The target is an ABM domain-containing protein from Hypocrea atroviridis.

Target sequence, whose residues carry no prefix: MADKQAHEIIVVYFKDGIDYKEQLDTMKQIGINSSKTDGFISREMFHCEPDNRWVDYFIWRDMAAADESIKNSKVIPGATELFAKIDSDKSVWSRYYKVVDE

Starting antibody Fv, with heavy (H:) and light (L:) chains each numbered sequentially: VH: QVQLVQSGAEVKKPGSSVKVSCKASGGTLDNYGVSWVRQAPGQGLEWMGGIYPNDGTANYAQKFQGRVTITADESTSTAYMELSSLRSEDTAVYYCAREEWIELNRGLGFMFGMKIWGQGTTVTVSS VL: QSALTQPASVSASPGQSITISCTGTSSDKGYLLYISWYQQHPGKAPKLLIFDVKKRPSGVSHRFSGSKSGNTASLTISGLQAEDEADYYCSSLGKNDNQVFGTGTKVTVL

Predicted structure:
């Protein structure tokens, strides 16, 4: 019936010593080319102040488009430096299909 | 079982250039960073620069800026490093290395490391 | 010149533990956010031991551990074995994926 959109939810924690402005700039830069990637639908970012936790929420046309976007994230300028700021032990990268009730 | 196979040893005169190749065998360079690292006799490792073959974006250590050119041919899974205006101090073993997404996290790996290395290419600069 | 300083050599007897330091300059506060460690035996290409300060790739012995405090990262080799005799290099990320290697440490097993 409808295309199975991929809902990509990335829970991001930063390493100690990185202030909010640098965290925000990093989040922006990681996704700098997302809107130009084939199959991109939307991106929203959220921040939880008490836990200093981010959510980066992408919607892609399908899982194949979401898979392709990973390749693009590896080739953004300064990718290694950007990802080095993230606490990979606490962070979660996951994908979902939306559950429709009823 | 990816291997990086580099071109053979070279003997060069001062002032000339050398171009070393690095070809992926049993795999690809697509979506991987490739770094070039050299080591003079009895000396430590020295990072020269790197490239992402997909878009040809290269970066260089400041020491080599202007003398090194790193390129790639995605269709042949081969990276190249060319060092110009050679001096005796450039006598070294030159390595290529593929930066890997490291299997660490649930689902996708996104951490980097130079895990797969070429065998090295000896370049000797002598008059 | 390298911004990451290591001791030139460290030695110990089999079974002992050693620690190799890797010290950055205070002028670049972010250099030690991402530290890797490499082992190199004579005539061989380097081997990745540790990435992201303390993480081990699969297949690397738990005898190798990494840590960081301030501007100093450390590699600890516990239960020293003859095959651990090699050169060890730390590496750090700079801006725009530039990388820097430390000065290197020769480990001798007595």
């Amino acid at each position: 019936m409808a295309d199975k959109q991929a809902h990509e939810i990335i829970v991001v924690y930063f390493k100690d010593g990185i202030d909010y402005k640098e965290q925000l700039d990093t989040m922006k830069q990681i996704g700098i080319n997302s809107s130009k990637t084939d199959g991109f639908i939307s991106r929203e970012m959220f921040h939880c102040e008490p836990d200093n936790r981010w959510v980066d929420y992408f919607i892609w046309r399908d899982m194949a488009a979401a898979d392709e976007s990973i390749k693009n994230s590896k080739v953004i300028p300064g990718a290694t430096e950007l990802f080095a700021k993230i606490d990979s032990d606490k962070s979660v990268w996951s994908r979902y299909y939306k559950v429709v009730d009823e | 079982q990816v291997q990086l196979v580099q071109s053979g040893a070279e003997v060069k005169k001062p002032g000339s250039s050398v171009k070393v190749s690095c070809k992926a065998s049993g795999g690809t360079l697509d979506n991987y960073g490739v770094s070039w690292v050299r080591q003079a006799p009895g000396q430590g490792l020295e990072w020269m620069g790197g490239i992402y073959p997909n878009d040809g974006t290269a970066n260089y250590a400041q020491k080599f800026q202007g003398r090194v050119t790193i390129t790639a041919d995605e269709s042949t899974s081969t990276a190249y490093m060319e060092l110009s205006s050679l001096r005796s101090e450039d006598t070294a073993v030159y390595y290529c290395a593929r930066e890997e997404w490291i299997e660490l996290n649930r689902g996708l790996g996104f951490m980097f490391g130079m895990k797969i290395w070429g065998q090295g290419t000896t370049v000797t600069v002598s008059s | 010149q390298s911004a990451l300083t290591q001791p030139a050599s460290v030695s110990a007897s089999p079974g002992q533990s050693i620690t190799i330091s890797c010290t950055g300059t205070s002028s670049d506060k972010g250099y030690l956010l991402y530290i890797s460690w490499y082992q190199q035996h004579p005539g061989k290409a380097p081997k990745l031991l540790i990435f992201d300060v303390k993480k081990r790739p699969s297949g690397v012995s738990h005898r190798f551990s990494g840590s960081k405090s301030g501007n100093t990262a450390s590699l600890t080799i516990s239960g020293l074995q003859a095959e651990d005799e090699a050169d060890y290099y730390c590496s750090s990320l700079g801006k725009n994926d530039n990388q820097v290697f430390g000065t290197g440490t020769k480990v001798t097993v007595l």

All structures and binding outcomes here are computed, not measured.

## Variant 1

Say we change H:Asp55 to Tyr, H:Gly109 to Leu and L:Leu93 to Ile. Beforehand, H:Asp55 grazes Val75, H:Gly109 has no stable contact and L:Leu93 rests on Thr80. Is the prediction a gain, a loss or no real change?

A gain, making this the incumbent, the design that later replacements build on. The pose shifts, H:Tyr55 covers Val75, Ile76 and Pro77, L:Lys54 pairs with Asp89, and L:Asp97 hydrogen-bonds to Gly78's backbone. The ring plausibly suits that nonpolar patch, though its contribution is not isolated.

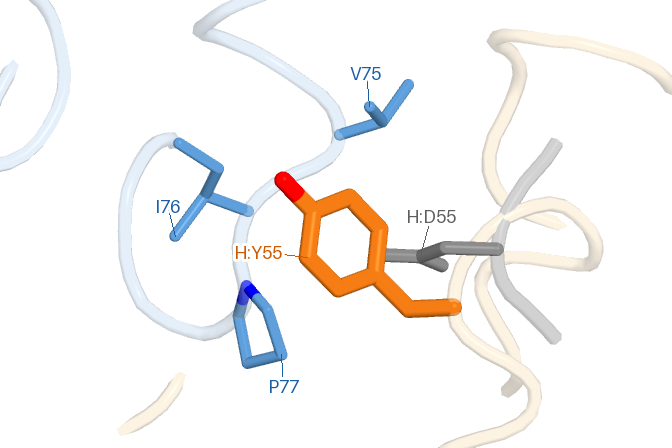
H:Asp55 to Tyr beside Val75, Ile76 and Pro77, with the old side chain gray, the new orange and the target blue. Throughout, dashed lines are the polar contacts of just the one model drawn; the text goes by what most predictions agree on, which may be fewer bonds.

## Variant 2

L:Asp52 forms a salt bridge with Lys15 and a hydrogen bond with Ser88, while L:Gly94 grazes Glu81. Up, down or flat: predicted binding after L:Asp52 to Ser and L:Gly94 to Lys?

Sharply down. No reliable pose emerges, so the lost charge pairing is only a suspect.

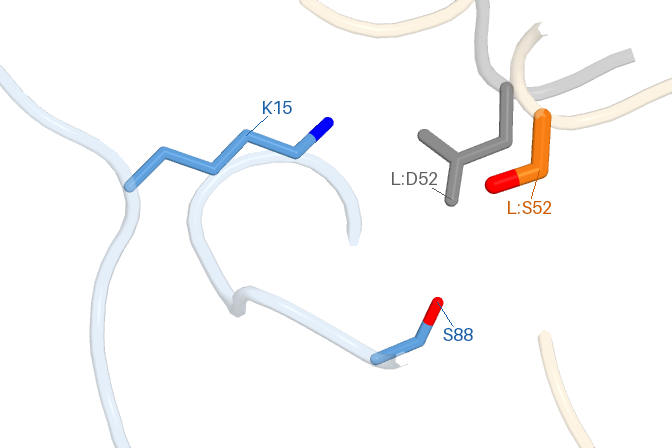
L:Asp52 to Ser, with Lys15 and Ser88.

## Variant 3

H:Leu108 brushes Trp93, and L:Tyr31 has no lasting contact. Where do H:Leu108 to Phe and L:Tyr31 to Arg put modelled binding?

Ahead of the incumbent, so both carry forward. H:Phe108 only skims Ser88 and Trp93. L:Arg31 forms a salt bridge with Glu22, which may outweigh its closeness to the similarly charged Lys85.

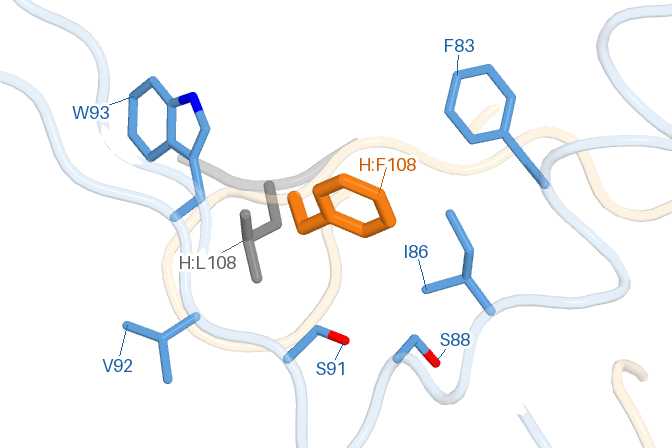
H:Leu108 to Phe near Ser88 and Trp93.

## Variant 4

H:Tyr52 lies against Val75 and L:Tyr34 against Ala84, while H:Asn105 has no steady partner. Do H:Tyr52 to Asp, H:Asn105 to Thr and L:Tyr34 to Phe make a better predicted binder?

No, a poorer one. L:Phe34 keeps Ala84, but H:Asp52 hardly reaches Val75, and the links from L:Lys54 to Asp89 and L:Asp97 to Gly78 disappear. A short carboxylate probably suits valine poorly.

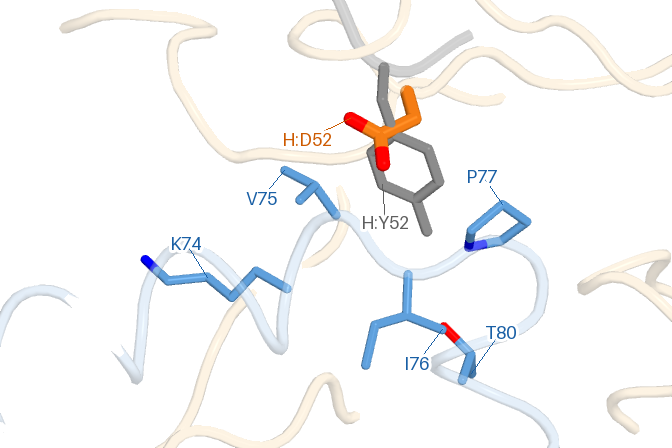
H:Tyr52 to Asp near Val75, Ile76 and Pro77.

## Variant 5

H:Tyr32 has no regular contact, H:Tyr52 meets Val75 and L:Arg31 pairs with Glu22. Would H:Tyr32 to Phe, H:Tyr52 to Phe and L:Arg31 to Tyr give a stronger or weaker candidate?

Weaker, by prediction. H:Phe52 still meets Val75, so the lost Glu22 salt bridge is the likeliest cause.

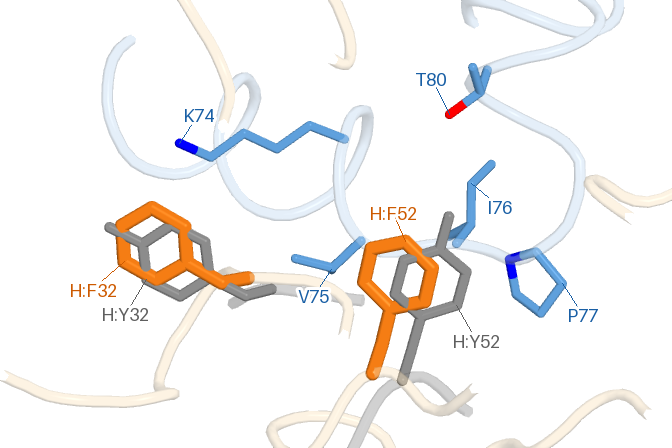
H:Tyr52 to Phe and H:Tyr32 to Phe, with Lys74, Val75 and Ile76.

## Variant 6

Suppose we change H:Leu109 to Trp, H:Phe110 to Gln and L:Lys55 to Met. The leucine grazes Ile70 and Lys74, the phenylalanine presses on Phe83, and the lysine bonds with Ser88 and Asp89. Does computed binding gain, lose or hold?

It loses. H:Trp109 and L:Met55 find no stable partner, and H:Gln110 only skims Phe83. Losing aromatic packing and a salt bridge apparently outweighs new H:Phe108 contacts with Ile10 and Ser91.

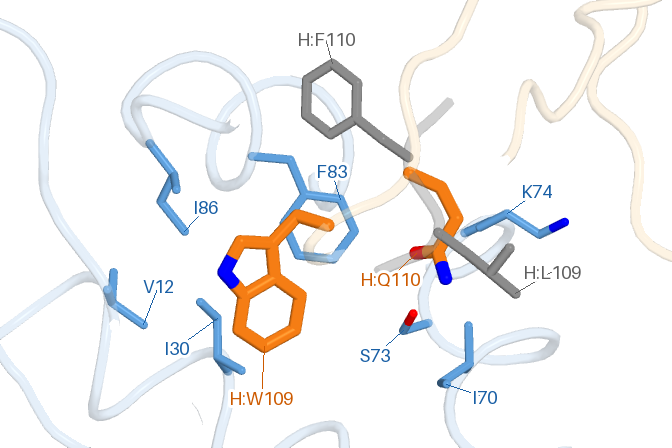
H:Leu109 to Trp and H:Phe110 to Gln near Ile70, Lys74 and Phe83, with the old binder overlaid on the new pose.

## Variant 7

H:Gly107 lacks steady contact, H:Phe110 meets Phe83, and L:Asp97 hydrogen-bonds to the backbone of Gly78, Thr80 and Glu81. Which way does predicted binding move after H:Gly107 to Arg, H:Phe110 to Ile and L:Asp97 to Leu?

Far down. H:Arg107 reaches Val92, but H:Ile110 loses Phe83 and L:Leu97 merely brushes Thr80. Leucine's side chain cannot accept hydrogen bonds, which probably explains part of the drop.

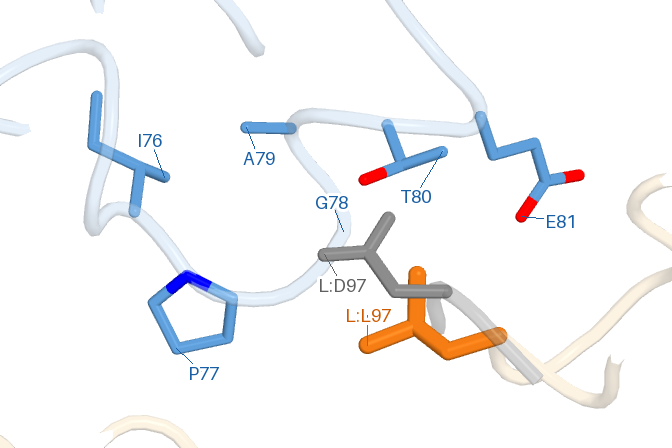
L:Asp97 to Leu beside Gly78, Thr80 and Glu81.

## Variant 8

H:Tyr52 rests on Val75, and L:Asp52 pairs with Lys15. Where does a variant with H:Tyr52 to Arg and L:Asp52 to Glu stand?

Behind the incumbent in predicted binding. Both contacts survive, and H:Arg52 and L:Glu52 add hydrogen bonds to Thr80 and Ser88, respectively. L:Asp97 loses its Gly78 bond, but the contacts offer no clear explanation.

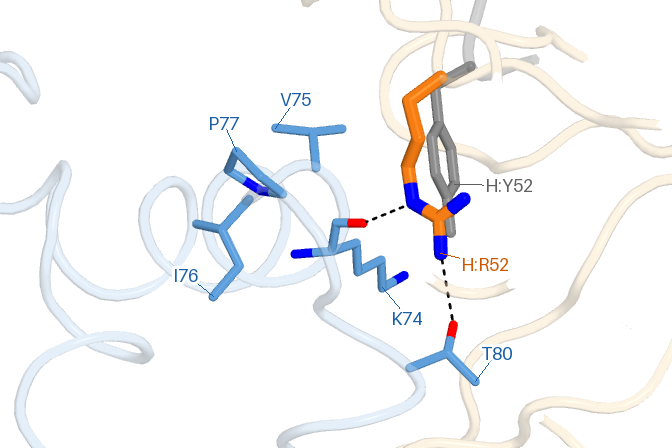
H:Tyr52 to Arg near Val75 and Thr80.

## Variant 9

H:Phe110 meets Phe83, L:Asp52 pairs with Lys15, and L:Asp97 holds the backbone around Thr80. Is the binder expected to improve with H:Phe110 to Asp, L:Asp52 to Glu and L:Asp97 to Ile?

No, it fares much worse, with no trustworthy pose. Removing both the ring and the backbone-binding carboxylate is a plausible cause.

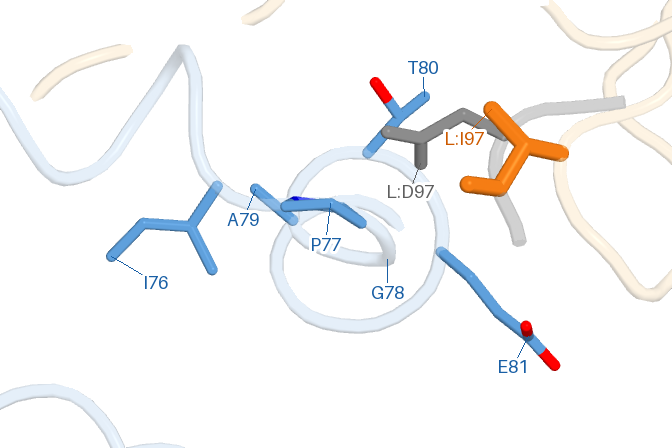
L:Asp97 to Ile, with Gly78, Thr80 and Glu81.

## Variant 10

H:Tyr55 covers Val75 and Ile76, while H:Leu109 skims Ile70 and Lys74. Would H:Tyr55 to Trp and H:Leu109 to Ile strengthen or weaken modelled binding?

Neither, it seems, and the incumbent stays. H:Trp55 keeps the packing and adds a hydrogen bond to Val75's backbone, while H:Ile109 grazes Lys74. Either aromatic side chain appears to cover this patch adequately.

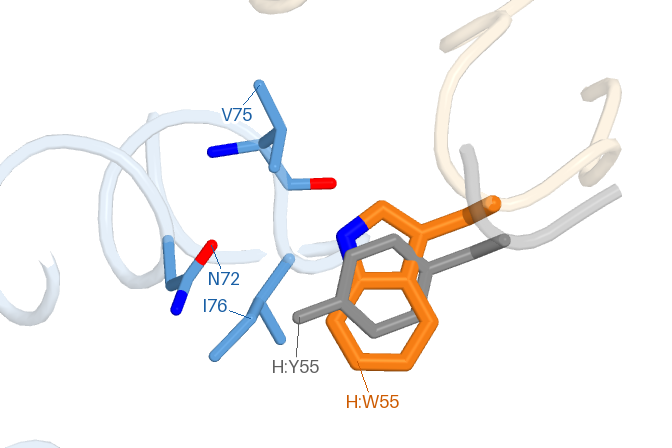
H:Tyr55 to Trp beside Asn72, Val75 and Ile76.

## Variant 11

Say we introduce H:Tyr55 to Pro, H:Phe110 to Tyr and L:Asp52 to Glu. The first site touches Val75 and Ile76, the second Phe83 and the third Lys15. Predicted gain, loss or no change?

A large loss. The Lys15 salt bridge persists, but H:Pro55 loses Ile76, H:Tyr110 only brushes Phe83 and Ser88, and L:Leu33 leaves Ile18. Thinner packing at several sites may be responsible.

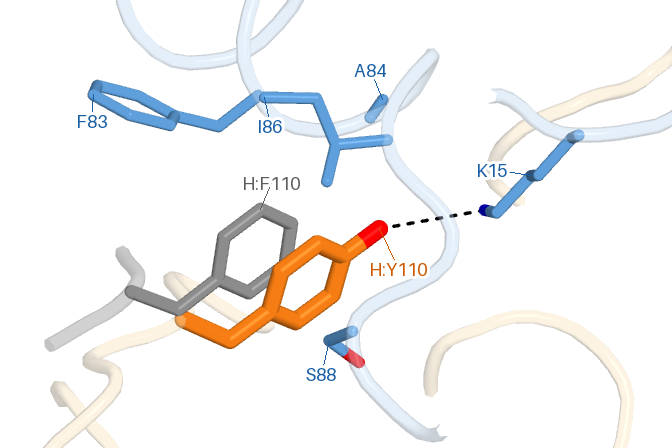
H:Phe110 to Tyr near Phe83 and Ser88.

## Variant 12

H:Tyr52 and H:Tyr55 share the Val75 patch, and L:Arg31 pairs with Glu22. Is computed binding up, down or flat after H:Tyr52 to Gly, H:Tyr55 to Ile and L:Arg31 to Lys?

Down. None of the new residues holds a contact, although H:Asn54 gains Val75 and H:Asn105 bonds to Ser88's backbone. The rings' breadth and arginine's reach may both matter.

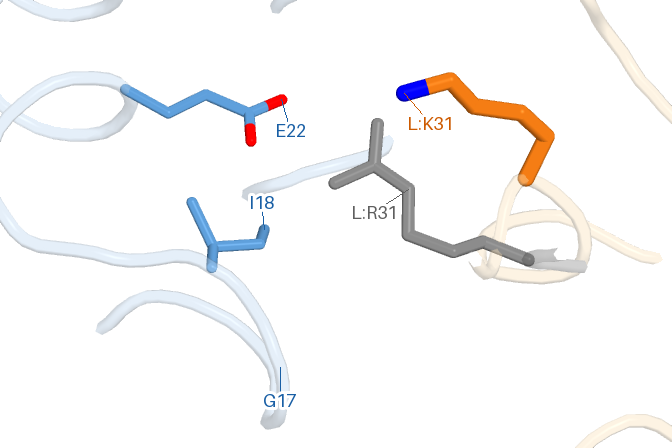
L:Arg31 to Lys, with Gly17, Ile18 and Glu22.

## Variant 13

H:Gly107 has no stable partner, L:Arg31 pairs with Glu22 and L:Gly94 grazes Glu81. Where do H:Gly107 to His, L:Arg31 to Met and L:Gly94 to Pro leave predicted binding?

Behind the incumbent. H:His107 gains Val92, but L:Met31 and L:Pro94 engage nothing steadily, and L:Leu33 loses Ile18. The missing Glu22 salt bridge again looks costly.

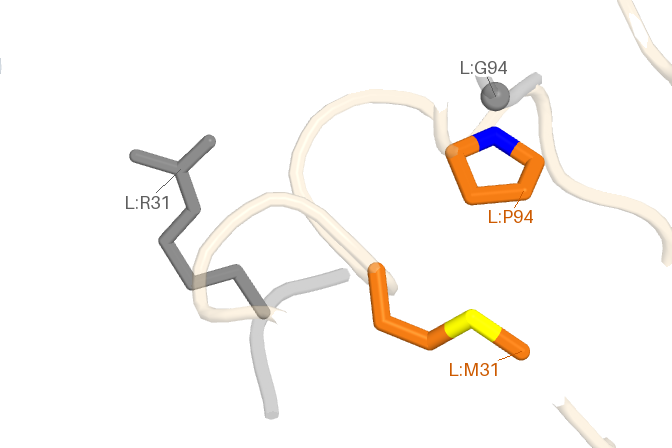
L:Arg31 to Met and L:Gly94 to Pro, with the old binder overlaid on the new pose and no target residue near enough to draw.

## Variant 14

H:Asn31 brushes Val75, and H:Gly33 makes no lasting contact. Do H:Asn31 to Tyr and H:Gly33 to Arg give a better predicted binder?

Yes, and it becomes the incumbent. H:Tyr31 settles against Val75 and H:Tyr52 gains Ile76. Fuller coverage of this nonpolar patch probably helps, though H:Arg33, without a steady target contact, could act indirectly.

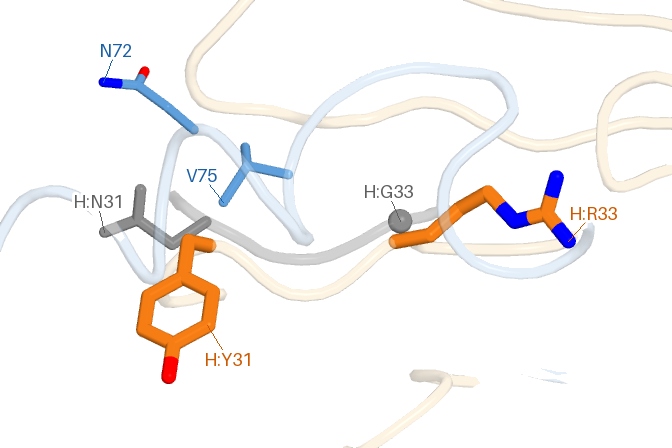
H:Asn31 to Tyr and H:Gly33 to Arg, with Asn72 and Val75.

## Variant 15

H:Met111 rests on Thr80, while L:Lys55 bonds to Ser88 and pairs with Asp89. Would H:Met111 to Leu and L:Lys55 to His make a stronger or weaker candidate?

Neither: predicted binding is about equal, so the incumbent stays. H:Leu111 skims Lys74, Val75 and Thr80. L:His55 hydrogen-bonds to Asp89, perhaps compensating for the lost salt bridge.

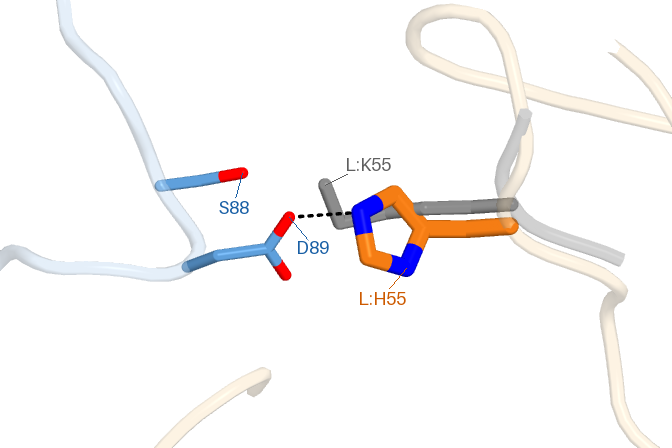
L:Lys55 to His beside Ser88 and Asp89.

## Variant 16

Suppose we change H:Asn54 to Ala, H:Met111 to Leu and L:Tyr34 to Ser. The originals respectively graze Val75, press on Thr80 and cover Ala84. Does modelled binding gain, lose or hold?

It loses. H:Ala54 meets Val75, but H:Leu111 disengages, H:Tyr52 loses Ile76, and L:Ser34 only brushes Lys15 and Ala84. Since variant 15 tolerates H:Leu111, suspicion falls on losing the L:Tyr34 ring.

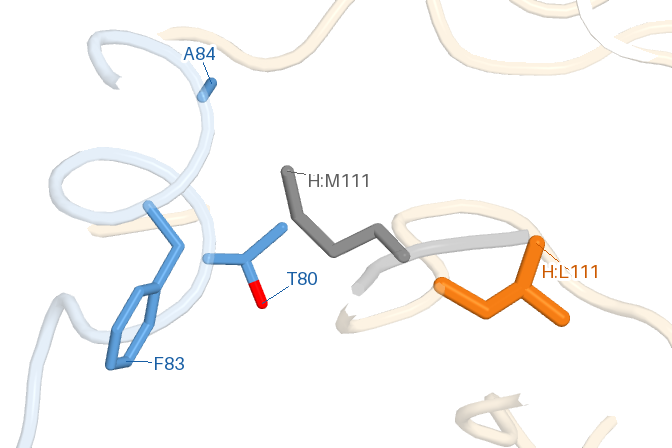
H:Met111 to Leu near Thr80, Phe83 and Ala84.

## Variant 17

H:Leu109 lies against Lys74, and L:Leu33 against Ile18 and Lys85. Backbone hydrogen bonds join L:Leu33 with Lys15 and L:Asn96 with Glu81. Up, down or flat: predicted binding after H:Leu109 to Asp, L:Leu33 to Trp and L:Asn96 to Lys?

Down. Both backbone bonds persist and L:Trp33 keeps the packing, but H:Asp109 scarcely touches Lys74. That site may prefer a nonpolar partner for lysine's hydrocarbon stem.

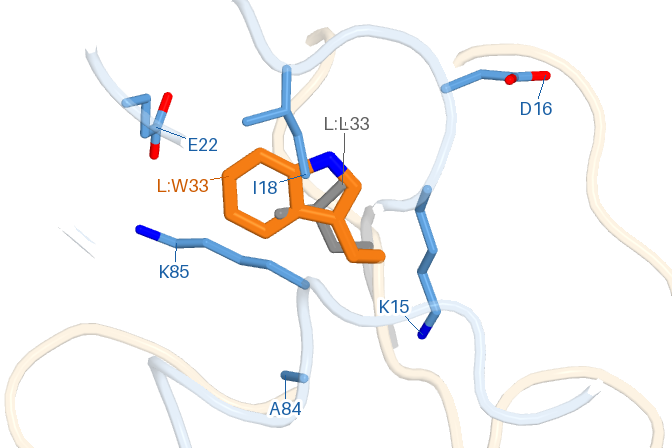
L:Leu33 to Trp among Lys15, Ile18 and Lys85.

## What the predictions favor

The best design is variant 14, which also carries the replacements from variants 1 and 3: VH: QVQLVQSGAEVKKPGSSVKVSCKASGGTLDYYRVSWVRQAPGQGLEWMGGIYPNYGTANYAQKFQGRVTITADESTSTAYMELSSLRSEDTAVYYCAREEWIELNRGFLFMFGMKIWGQGTTVTVSS VL: QSALTQPASVSASPGQSITISCTGTSSDKGRLLYISWYQQHPGKAPKLLIFDVKKRPSGVSHRFSGSKSGNTASLTISGLQAEDEADYYCSSIGKNDNQVFGTGTKVTVL

Its predicted binding is far better than the starting design's, with moderate confidence in the modelled interface.

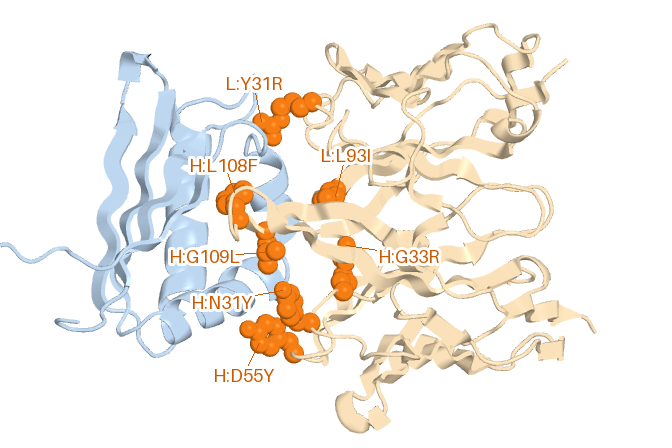
The final complex, with the target pale blue, the binder pale orange and side chains that differ from the start as orange spheres.

Because every variant combines replacements, preferences at single positions are inferences. On the heavy chain, the predictions favor aromatic coverage of Val75, Ile76 and Pro77, using H:Tyr31, H:Tyr52 and either Tyr or Trp at H:55. They also favor H:Phe110 near Phe83 and Ser88, and Leu or Ile at H:109 beside Lys74.

On the light chain, they favor matched charges: L:Arg31 for Glu22, L:Asp52 for Lys15, and L:Lys54 and L:Lys55 for Asp89, with His tolerated at L:55. L:Asp97 grips the backbone of Gly78, Thr80 and Glu81, while L:Tyr34 covers Ala84.

The predictions argue against stripping those rings or exchanging L:Arg31 or L:Asp52, even for residues of the same charge. Replacing H:Phe110 while making L:Asp97 nonpolar accompanies some of the largest predicted losses.